Target, high-potential iron-sulfur protein from Betaproteobacteria: MQTSRRQFMIVAASLASSAALLSKESQAAEMLSESDPTAQTLGYKENATKVDKAKFPKYQAGEACDNCSLYQGKAGAANGPCPIYAGKLVAAKGWCNAYVKKA

Starting nanobody, numbered sequentially along the chain: QVQLQESGGGLVQPGGSLRLSCTASESISKLYTIGWYRQISGKERELVARIIHIVDIEDYSDSVKGRFTITRDNTKNTVYLQMNSLKRGDTAVYYCNAVGAEDGRAQSIWGQGTQVTVSS

Here is the predicted structure of the unmutated complex.
Amino acid sequence: MQTSRRQFMIVAASLASSAALLSKESQAAEMLSESDPTAQTLGYKENATKVDKAKFPKYQAGEACDNCSLYQGKAGAANGPCPIYAGKLVAAKGWCNAYVKKA
Amino acid sequence: QVQLQESGGGLVQPGGSLRLSCTASESISKLYTIGWYRQISGKERELVARIIHIVDIEDYSDSVKGRFTITRDNTKNTVYLQMNSLKRGDTAVYYCNAVGAEDGRAQSIWGQGTQVTVSS
Repeated sequence: MQTSRRQFMIVAASLASSAALLSKESQAAEMLSESDPTAQTLGYKENATKVDKAKFPKYQAGEACDNCSLYQGKAGAANGPCPIYAGKLVAAKGWCNAYVKKA
Repeated sequence: QVQLQESGGGLVQPGGSLRLSCTASESISKLYTIGWYRQISGKERELVARIIHIVDIEDYSDSVKGRFTITRDNTKNTVYLQMNSLKRGDTAVYYCNAVGAEDGRAQSIWGQGTQVTVSS
């Protein structure tokens, strides 16, 4: 039955299309740069311990994106989305002046 | 949940002006951010202007600086976008966007959009 072999090839091509969708999805997430204009205005650092406390006196030790109410990353992840930066990824141990402590 | 209602879009000639309004169903002083994004046909949605209430700053895209001004009226729960010196490249659907807290979680909220068309 030659039709069955061609049907298997069509199914394989469909699976390849699914793989392409996964690749497109992972390219949609962009890491926030510390040089981003909004990031500079808000004093964003990928490492909270490097925050300029003279410019951002609100900062307190222990504050980080992973305990910020705005942070949308999963527990334990190294980074996650933040709506302040239009869903760009911020470092879980980073900080910026828009920080809001989780309740 | 906060709801946003836009108005003020329309057709305007190059060099003209429009004023967009976005009214929130709750106090805008409780929102983390409120402002405007736009989608130019064939492109992804991009920031135009917003107020970041947490730190009381205005955040403008480079393409609109000096031409667009965002303002707010907390007593009317409304933000305005004054668009001056409009160019054909400003043609887009303009969306109001806010970020607020619901049950301790940040949520992004969008309006339905209003069309702005700059054409002679």

All structures and effects on binding described here are computed, not measured.

## Trial 1

In the starting binder, our first reference, Arg50 hydrogen-bonds to the target's Ile84 backbone, Val55 touches its Asn97, and Asp59 hydrogen-bonds to its Thr38. Is R50K+V55A+D59E a downgrade?

Result: Yes, a large predicted downgrade, so the reference stays. No reliable pose emerges. Charges are preserved, which suggests that side-chain length and shape matter.

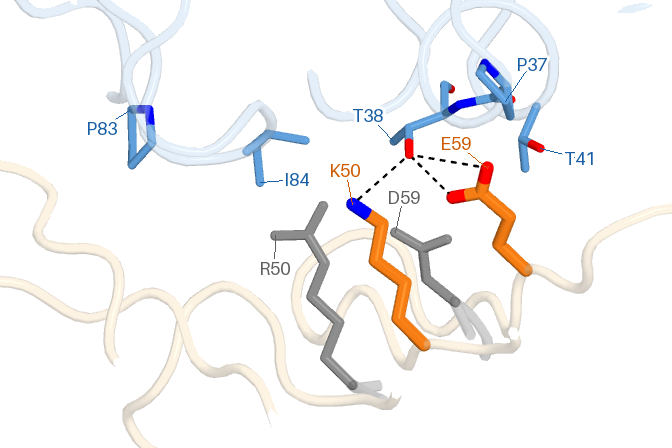
D59E and R50K near target Thr38 and Ile84, with old side chains gray, new ones orange and target residues blue. Only one of the repeated predictions is pictured each time, with dashes for its possible hydrogen bonds; some don't hold up in repeat predictions, and the text doesn't count them.

## Trial 2

Binder Tyr32 in CDR1 rests on target Leu70, and Val55 in CDR2 on target Asn97. Would you regret ordering Y32M+V55L?

Result: Probably; predicted binding is far worse. The variant cannot be placed with confidence, leaving the responsible substitution unclear.

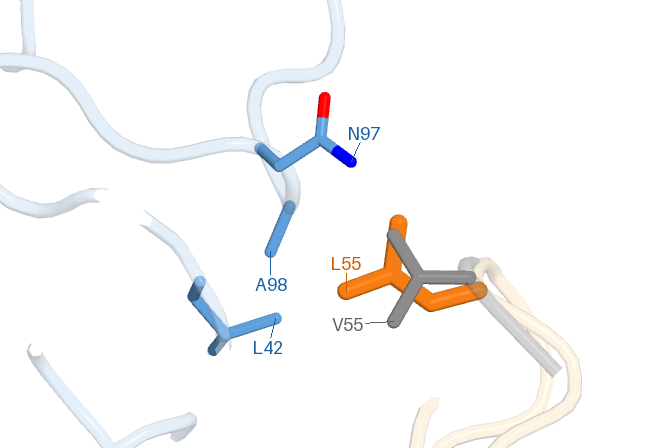
V55L beside target Leu42, Asn97 and Ala98.

## Trial 3

Binder Thr33 grazes target Ile84, Ile54 lies against target Ala98 and Val100, and Ile57 brushes target Thr41 and Leu42. Is T33I+I54V+I57L affinity-enhancing, affinity-reducing or affinity-neutral?

Result: Predicted affinity-enhancing, and it becomes the reference. Ile33 packs against target Pro83 and Ile84, Val54 keeps Ala98, and Leu57 has no stable contact. Binder Tyr32 gains target Ser69 and Val100, although hydrogen bonds to target Thr38 and Gln72 disappear. Isoleucine plausibly suits the nonpolar Pro83 and Ile84 better than threonine does, but its effect is not isolated.

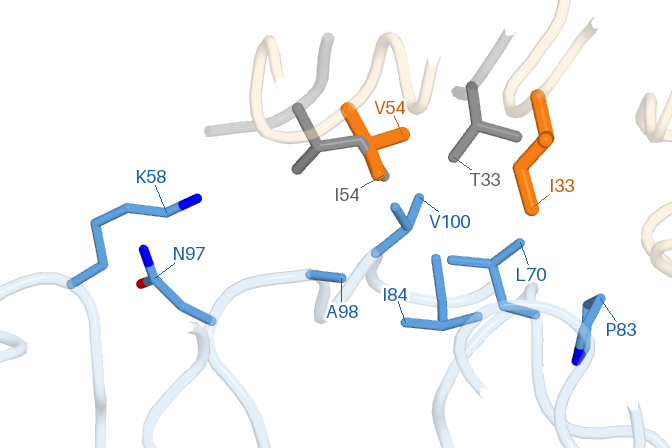
I54V and T33I with target Pro83, Ile84, Ala98 and Val100.

## Trial 4

Binder Val55 now touches target Leu42 and Ala98. In CDR3, Asp103 has no regular partner, while Ala106 touches target Leu70 and shares a backbone hydrogen bond with target Ser69. Should V55A+D103R+A106M count as a downgrade?

Result: No, a predicted upgrade, and the new reference. Met106 spans target Leu70, Gln72 and Pro83, Ala55 keeps Ala98, and Arg103 stays unengaged. Binder Ile52 gains target Ile84, while Ile33, Arg50 and Val99 lose target Pro83. Methionine's long, flexible chain may help by covering surface that alanine cannot reach.

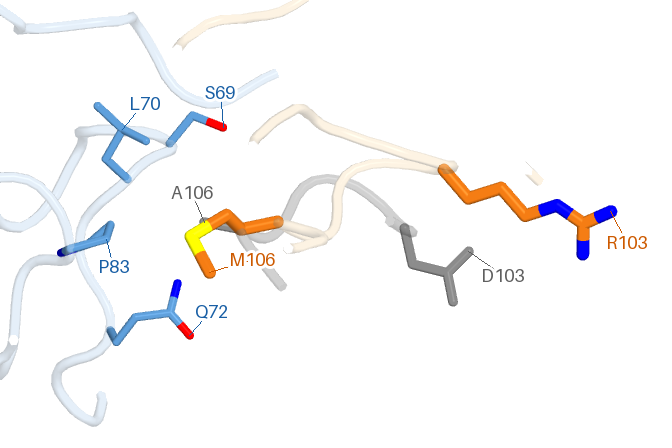
A106M and D103R with target Ser69, Leu70, Gln72 and Pro83.

## Trial 5

Binder Tyr32 hydrogen-bonds to target Ser69 and packs against it, Leu70 and Val100. Binder Ala101 only skims that serine, and Leu31 has no lasting target contact. Is L31F+Y32E+A101V an order you would regret?

Result: Not really; predicted binding is about the same, and the reference stays. In a shifted pose, Glu32 keeps only Leu70, Val101 covers target Ser69, Leu70 and Val100, and Phe31 remains unengaged. Valine appears to take over the tyrosine's packing, which may explain the even trade.

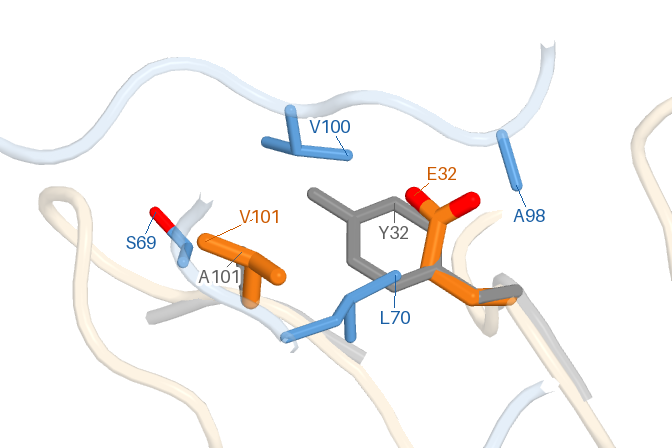
Y32E and A101V by target Ser69, Leu70 and Val100, with the old binder laid onto the new pose.

## Trial 6

Binder Tyr32 still covers target Ser69, Leu70 and Val100, while Ala55 meets target Ala98 and Asp59 grazes target Thr38. Does Y32E+A55N+D59E enhance affinity, reduce it or leave it unchanged?

Result: It sharply reduces predicted affinity, with no dependable pose. Removing the ring without supplying binder Val101 may leave a nonpolar patch uncovered, though either other substitution could contribute.

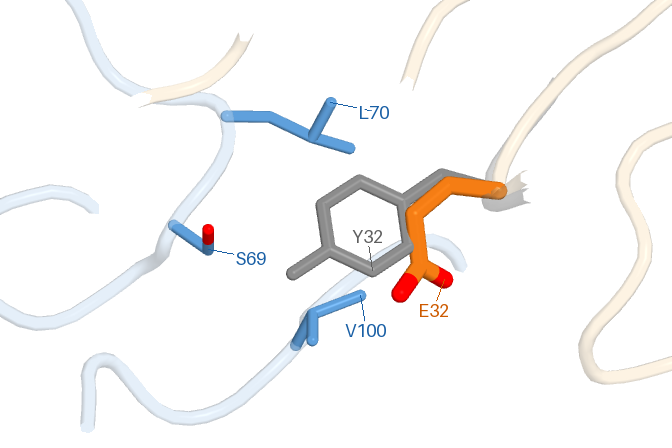
Y32E near target Ser69, Leu70 and Val100, with the variant laid onto the earlier pose.

## Trial 7

Alongside Tyr32 on the target's Leu70 patch, binder Ile33 touches target Ile84, and Leu57 touches target Thr41 and Leu42. Is Y32L+I33V+L57Y a step down from the reference?

Result: Yes, a large predicted step down, and the pose is uncertain. Smaller CDR1 side chains may give up packing and the tyrosine's hydrogen bond, or Tyr57 may fit poorly against the target helix.

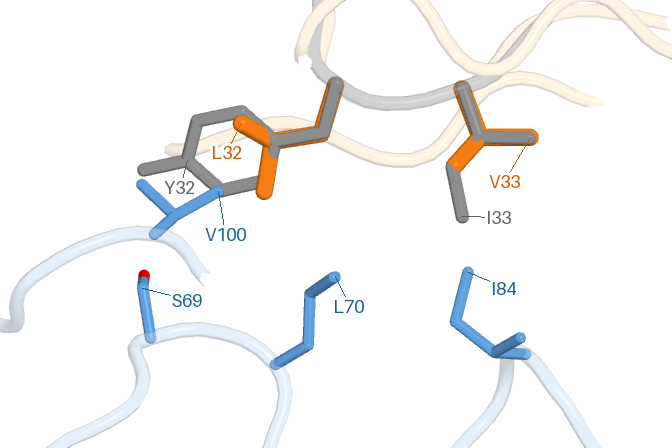
Y32L and I33V near target Leu70 and Ile84, superposed on the earlier pose.

## Trial 8

Binder His53 in CDR2 has no consistent target contact. Tyr32 covers target Ser69, Leu70 and Val100, and binder Ala101 just reaches that serine. Would you regret ordering Y32E+H53I+A101V?

Result: No, predicted binding improves, and this becomes the reference. The pose shifts, Val101 takes over the patch, and Glu32 retains Leu70. Binder Ile33 and Arg50 regain target Pro83, and Arg50 adds target Ala86, while Val54 and Ala55 lose contacts.

Trial 5 shows the same changes without a gain, so the difference lies in having Ile53, keeping Leu31, or both. Neither steadily touches the target, so the contacts do not explain it.

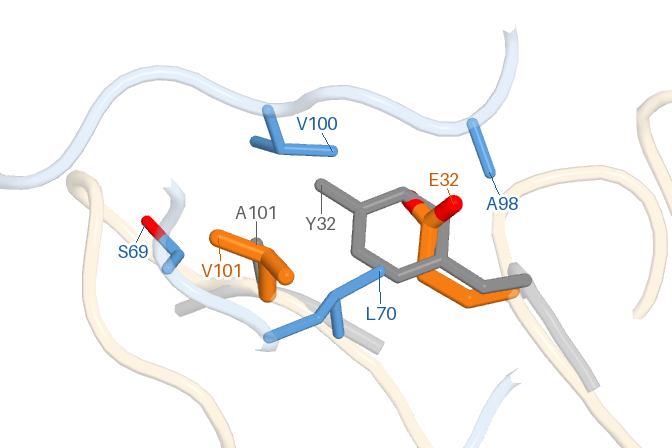
Y32E and A101V by target Ser69, Leu70 and Val100, with the old binder laid onto the new pose.

## Trial 9

Binder Arg50 hydrogen-bonds to the target backbone at Pro83 and Ile84 and rests on Ala86. Binder Leu57 meets target Thr38 and Thr41, and the Gly104 backbone hydrogen-bonds to target Ser69 and Ala103. Is R50I+L57Q+G104T affinity-enhancing, reducing or neutral?

Result: Strongly affinity-reducing in the prediction. In a different pose, Ile50 only grazes Ile84, Thr104 disengages, and Gln57 hydrogen-bonds to target Lys58 and Asn97. Isoleucine's side chain cannot donate hydrogen bonds, and the new ones apparently do not make up for the losses.

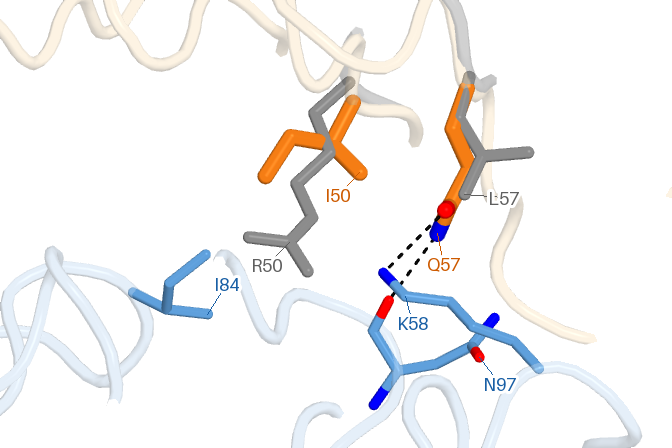
R50I and L57Q with target Lys58, Ile84 and Asn97, the old binder overlaid on the new pose.

## Trial 10

In CDR3, Val99 brushes target Leu70, Gly104 bonds to target Ser69 and Ala103, and Ser108 has no regular partner. Is V99T+G104N+S108A a downgrade?

Result: Yes, a large computed downgrade. Thr99 and Ala108 change little in contacts, but the pose shifts. Asn104 keeps the Ser69 bond and packs against target Lys102 and Ala103, losing the backbone pairing with Ala103. That pairing may require glycine's small size or flexibility.

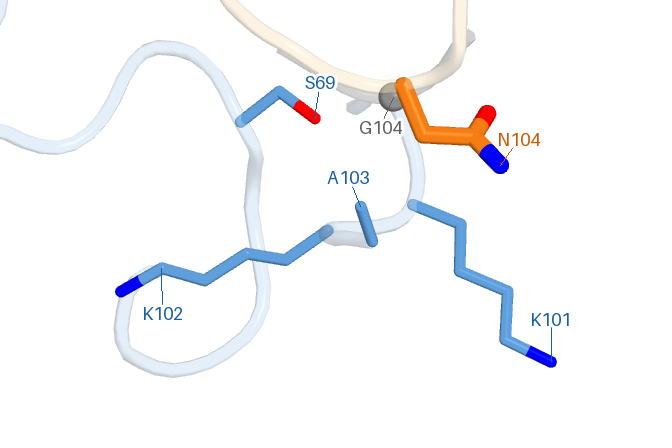
G104N beside target Ser69, Lys101, Lys102 and Ala103.

## Trial 11

Binder Arg50 holds the target's Pro83 and Ile84 backbone, Leu57 its Thr38 and Thr41, and Gly104 its Ser69 and Ala103. Would ordering R50G+L57F+G104K be a cause for regret?

Result: Probably; modelled binding is far worse, with no trustworthy pose. Removing arginine's hydrogen-bond donors and adding bulk at position 104 are both plausible causes.

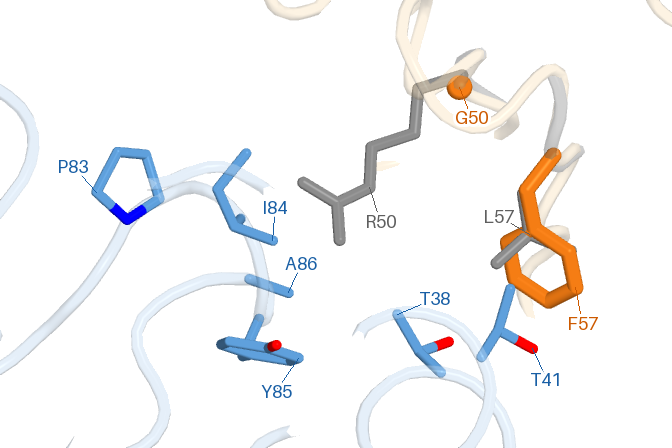
L57F and R50G near target Thr38, Thr41, Pro83 and Ile84, superposed on the earlier pose.

## Trial 12

Binder Ile33 sits against target Pro83 and Ile84, while Ser108 makes no lasting contact. How would you categorise I33L+S108G: affinity-enhancing, reducing or neutral?

Result: Predicted to be strongly affinity-reducing, with no clear placement. Leucine is about as hydrophobic as isoleucine, so branching may matter at position 33. Alternatively, Gly108 may loosen CDR3.

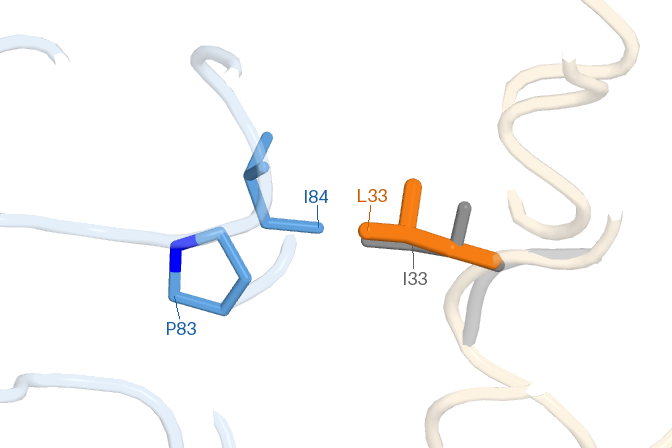
I33L near target Pro83 and Ile84, superposed on the earlier pose.

## Trial 13

Binder Ile33 and Arg50 share target Pro83 and Ile84, and Leu57 leans on target Thr38 and Thr41. Should I33F+R50S+L57M be considered a downgrade?

Result: Yes, a large one is predicted. The pose shifts: Phe33 meets target Ile84 and Ala98, Ser50 skims target Leu42, and Met57 touches target Lys58. Binder Ile52, Val54 and Val101 also lose contacts. Serine is probably too short to replace arginine, and the ring may displace the binder.

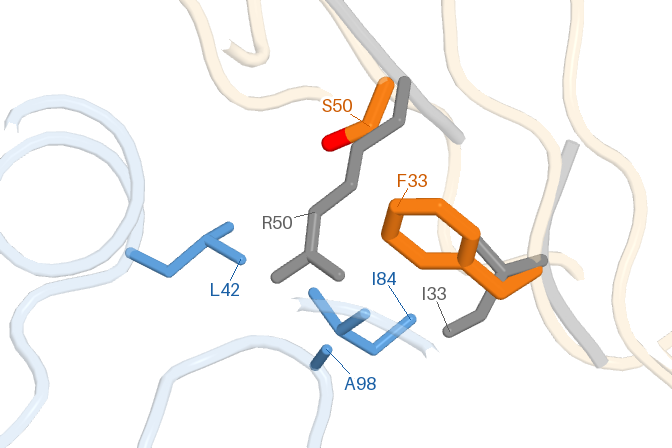
R50S and I33F with target Leu42, Ile84 and Ala98, the old binder overlaid on the new pose.

## Trial 14

Again binder Ile33 and Arg50 start on the target's Ile84 loop, with Leu57 on the target's Thr38 and Thr41. Would you regret ordering I33L+R50Y+L57K?

Result: Probably; expected binding is much weaker. In a different pose, Leu33 keeps only Ile84, Tyr50 lies against target Leu42 and Ala98, and Lys57 finds no stable partner. Aromatic packing seems a poor replacement for arginine's bonds to the backbone, though all three substitutions could contribute.

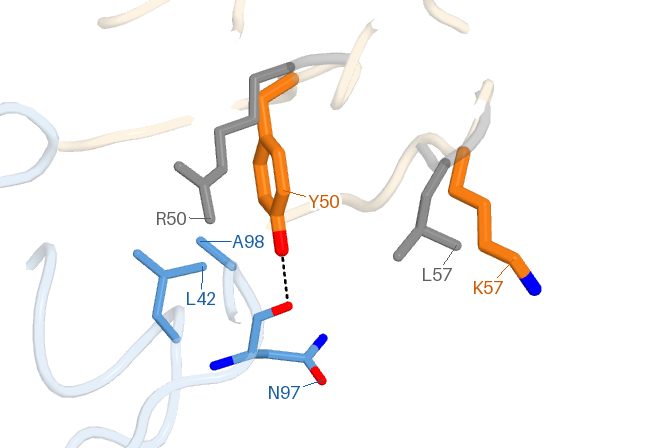
R50Y and L57K with target Leu42, Asn97 and Ala98, the old binder overlaid on the new pose.

## Trial 15

Neither Glu58 in CDR2 nor Ser108 in CDR3 consistently touches the target. Is E58P+S108D affinity-enhancing, reducing or neutral?

Result: Computed to be affinity-enhancing, and it becomes the reference. Neither new residue steadily engages the target, so contacts offer no explanation. Proline might stiffen CDR2, or moving the negative charge might help.

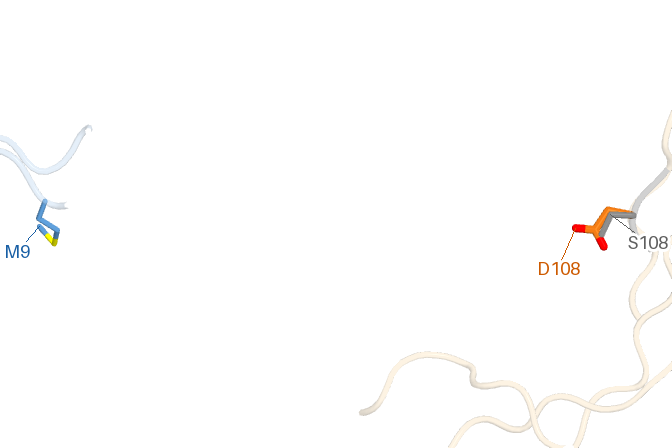
S108D with target Met9.

## Trial 16

Binder Val99 lightly touches target Leu70, and the Gly104 backbone bonds to target Ser69 and Ala103. Is V99P+G104I a downgrade?

Result: Yes, a large predicted downgrade, without a reliable pose. Both substitutions restrict the backbone and may distort CDR3.

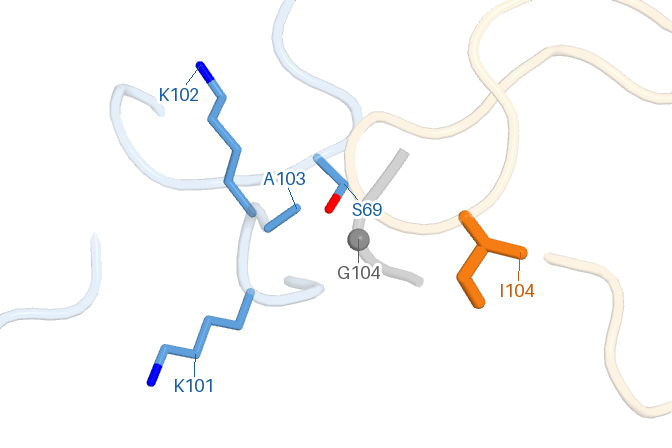
G104I near target Ser69 and Ala103, superposed on the earlier pose.

## What the predictions favor

The best design, from trial 15, carries Y32E+T33I+H53I+I54V+V55A+I57L+E58P+A101V+D103R+A106M+S108D. It has a confidently modelled interface and is predicted to bind far better than the start.

Its sequence: QVQLQESGGGLVQPGGSLRLSCTASESISKLEIIGWYRQISGKERELVARIIIVADLPDYSDSVKGRFTITRDNTKNTVYLQMNSLKRGDTAVYYCNAVGVERGRMQDIWGQGTQVTVSS

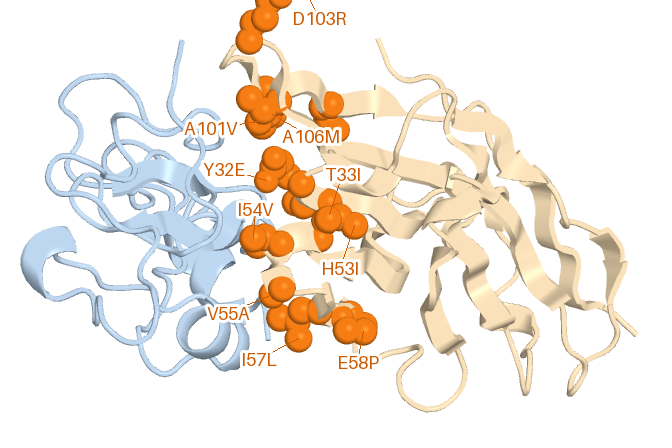
The final complex, with the target pale blue, the binder pale orange and side chains that differ from the start as orange spheres.

The predictions favor nonpolar side chains fitted to the target's loops: binder Ile33 on target Pro83 and Ile84, Ile52 on target Ile84, Val54 on target Ala98, and Val101 and Met106 around target Leu70. Binder Leu57 adds packing on the target helix at Thr38 and Thr41. Hydrogen bonds come from binder Arg50, reaching the target's Pro83 and Ile84 backbone, and from the Gly104 backbone, meeting target Ser69 and Ala103.

The predictions disfavor replacing binder Arg50 or Gly104, exchanging Ile33 or Leu57 once they are in place, and removing Tyr32 without Val101 to cover its patch. Every such variant fares far worse, although each carries several substitutions, so the blame on any one remains an inference.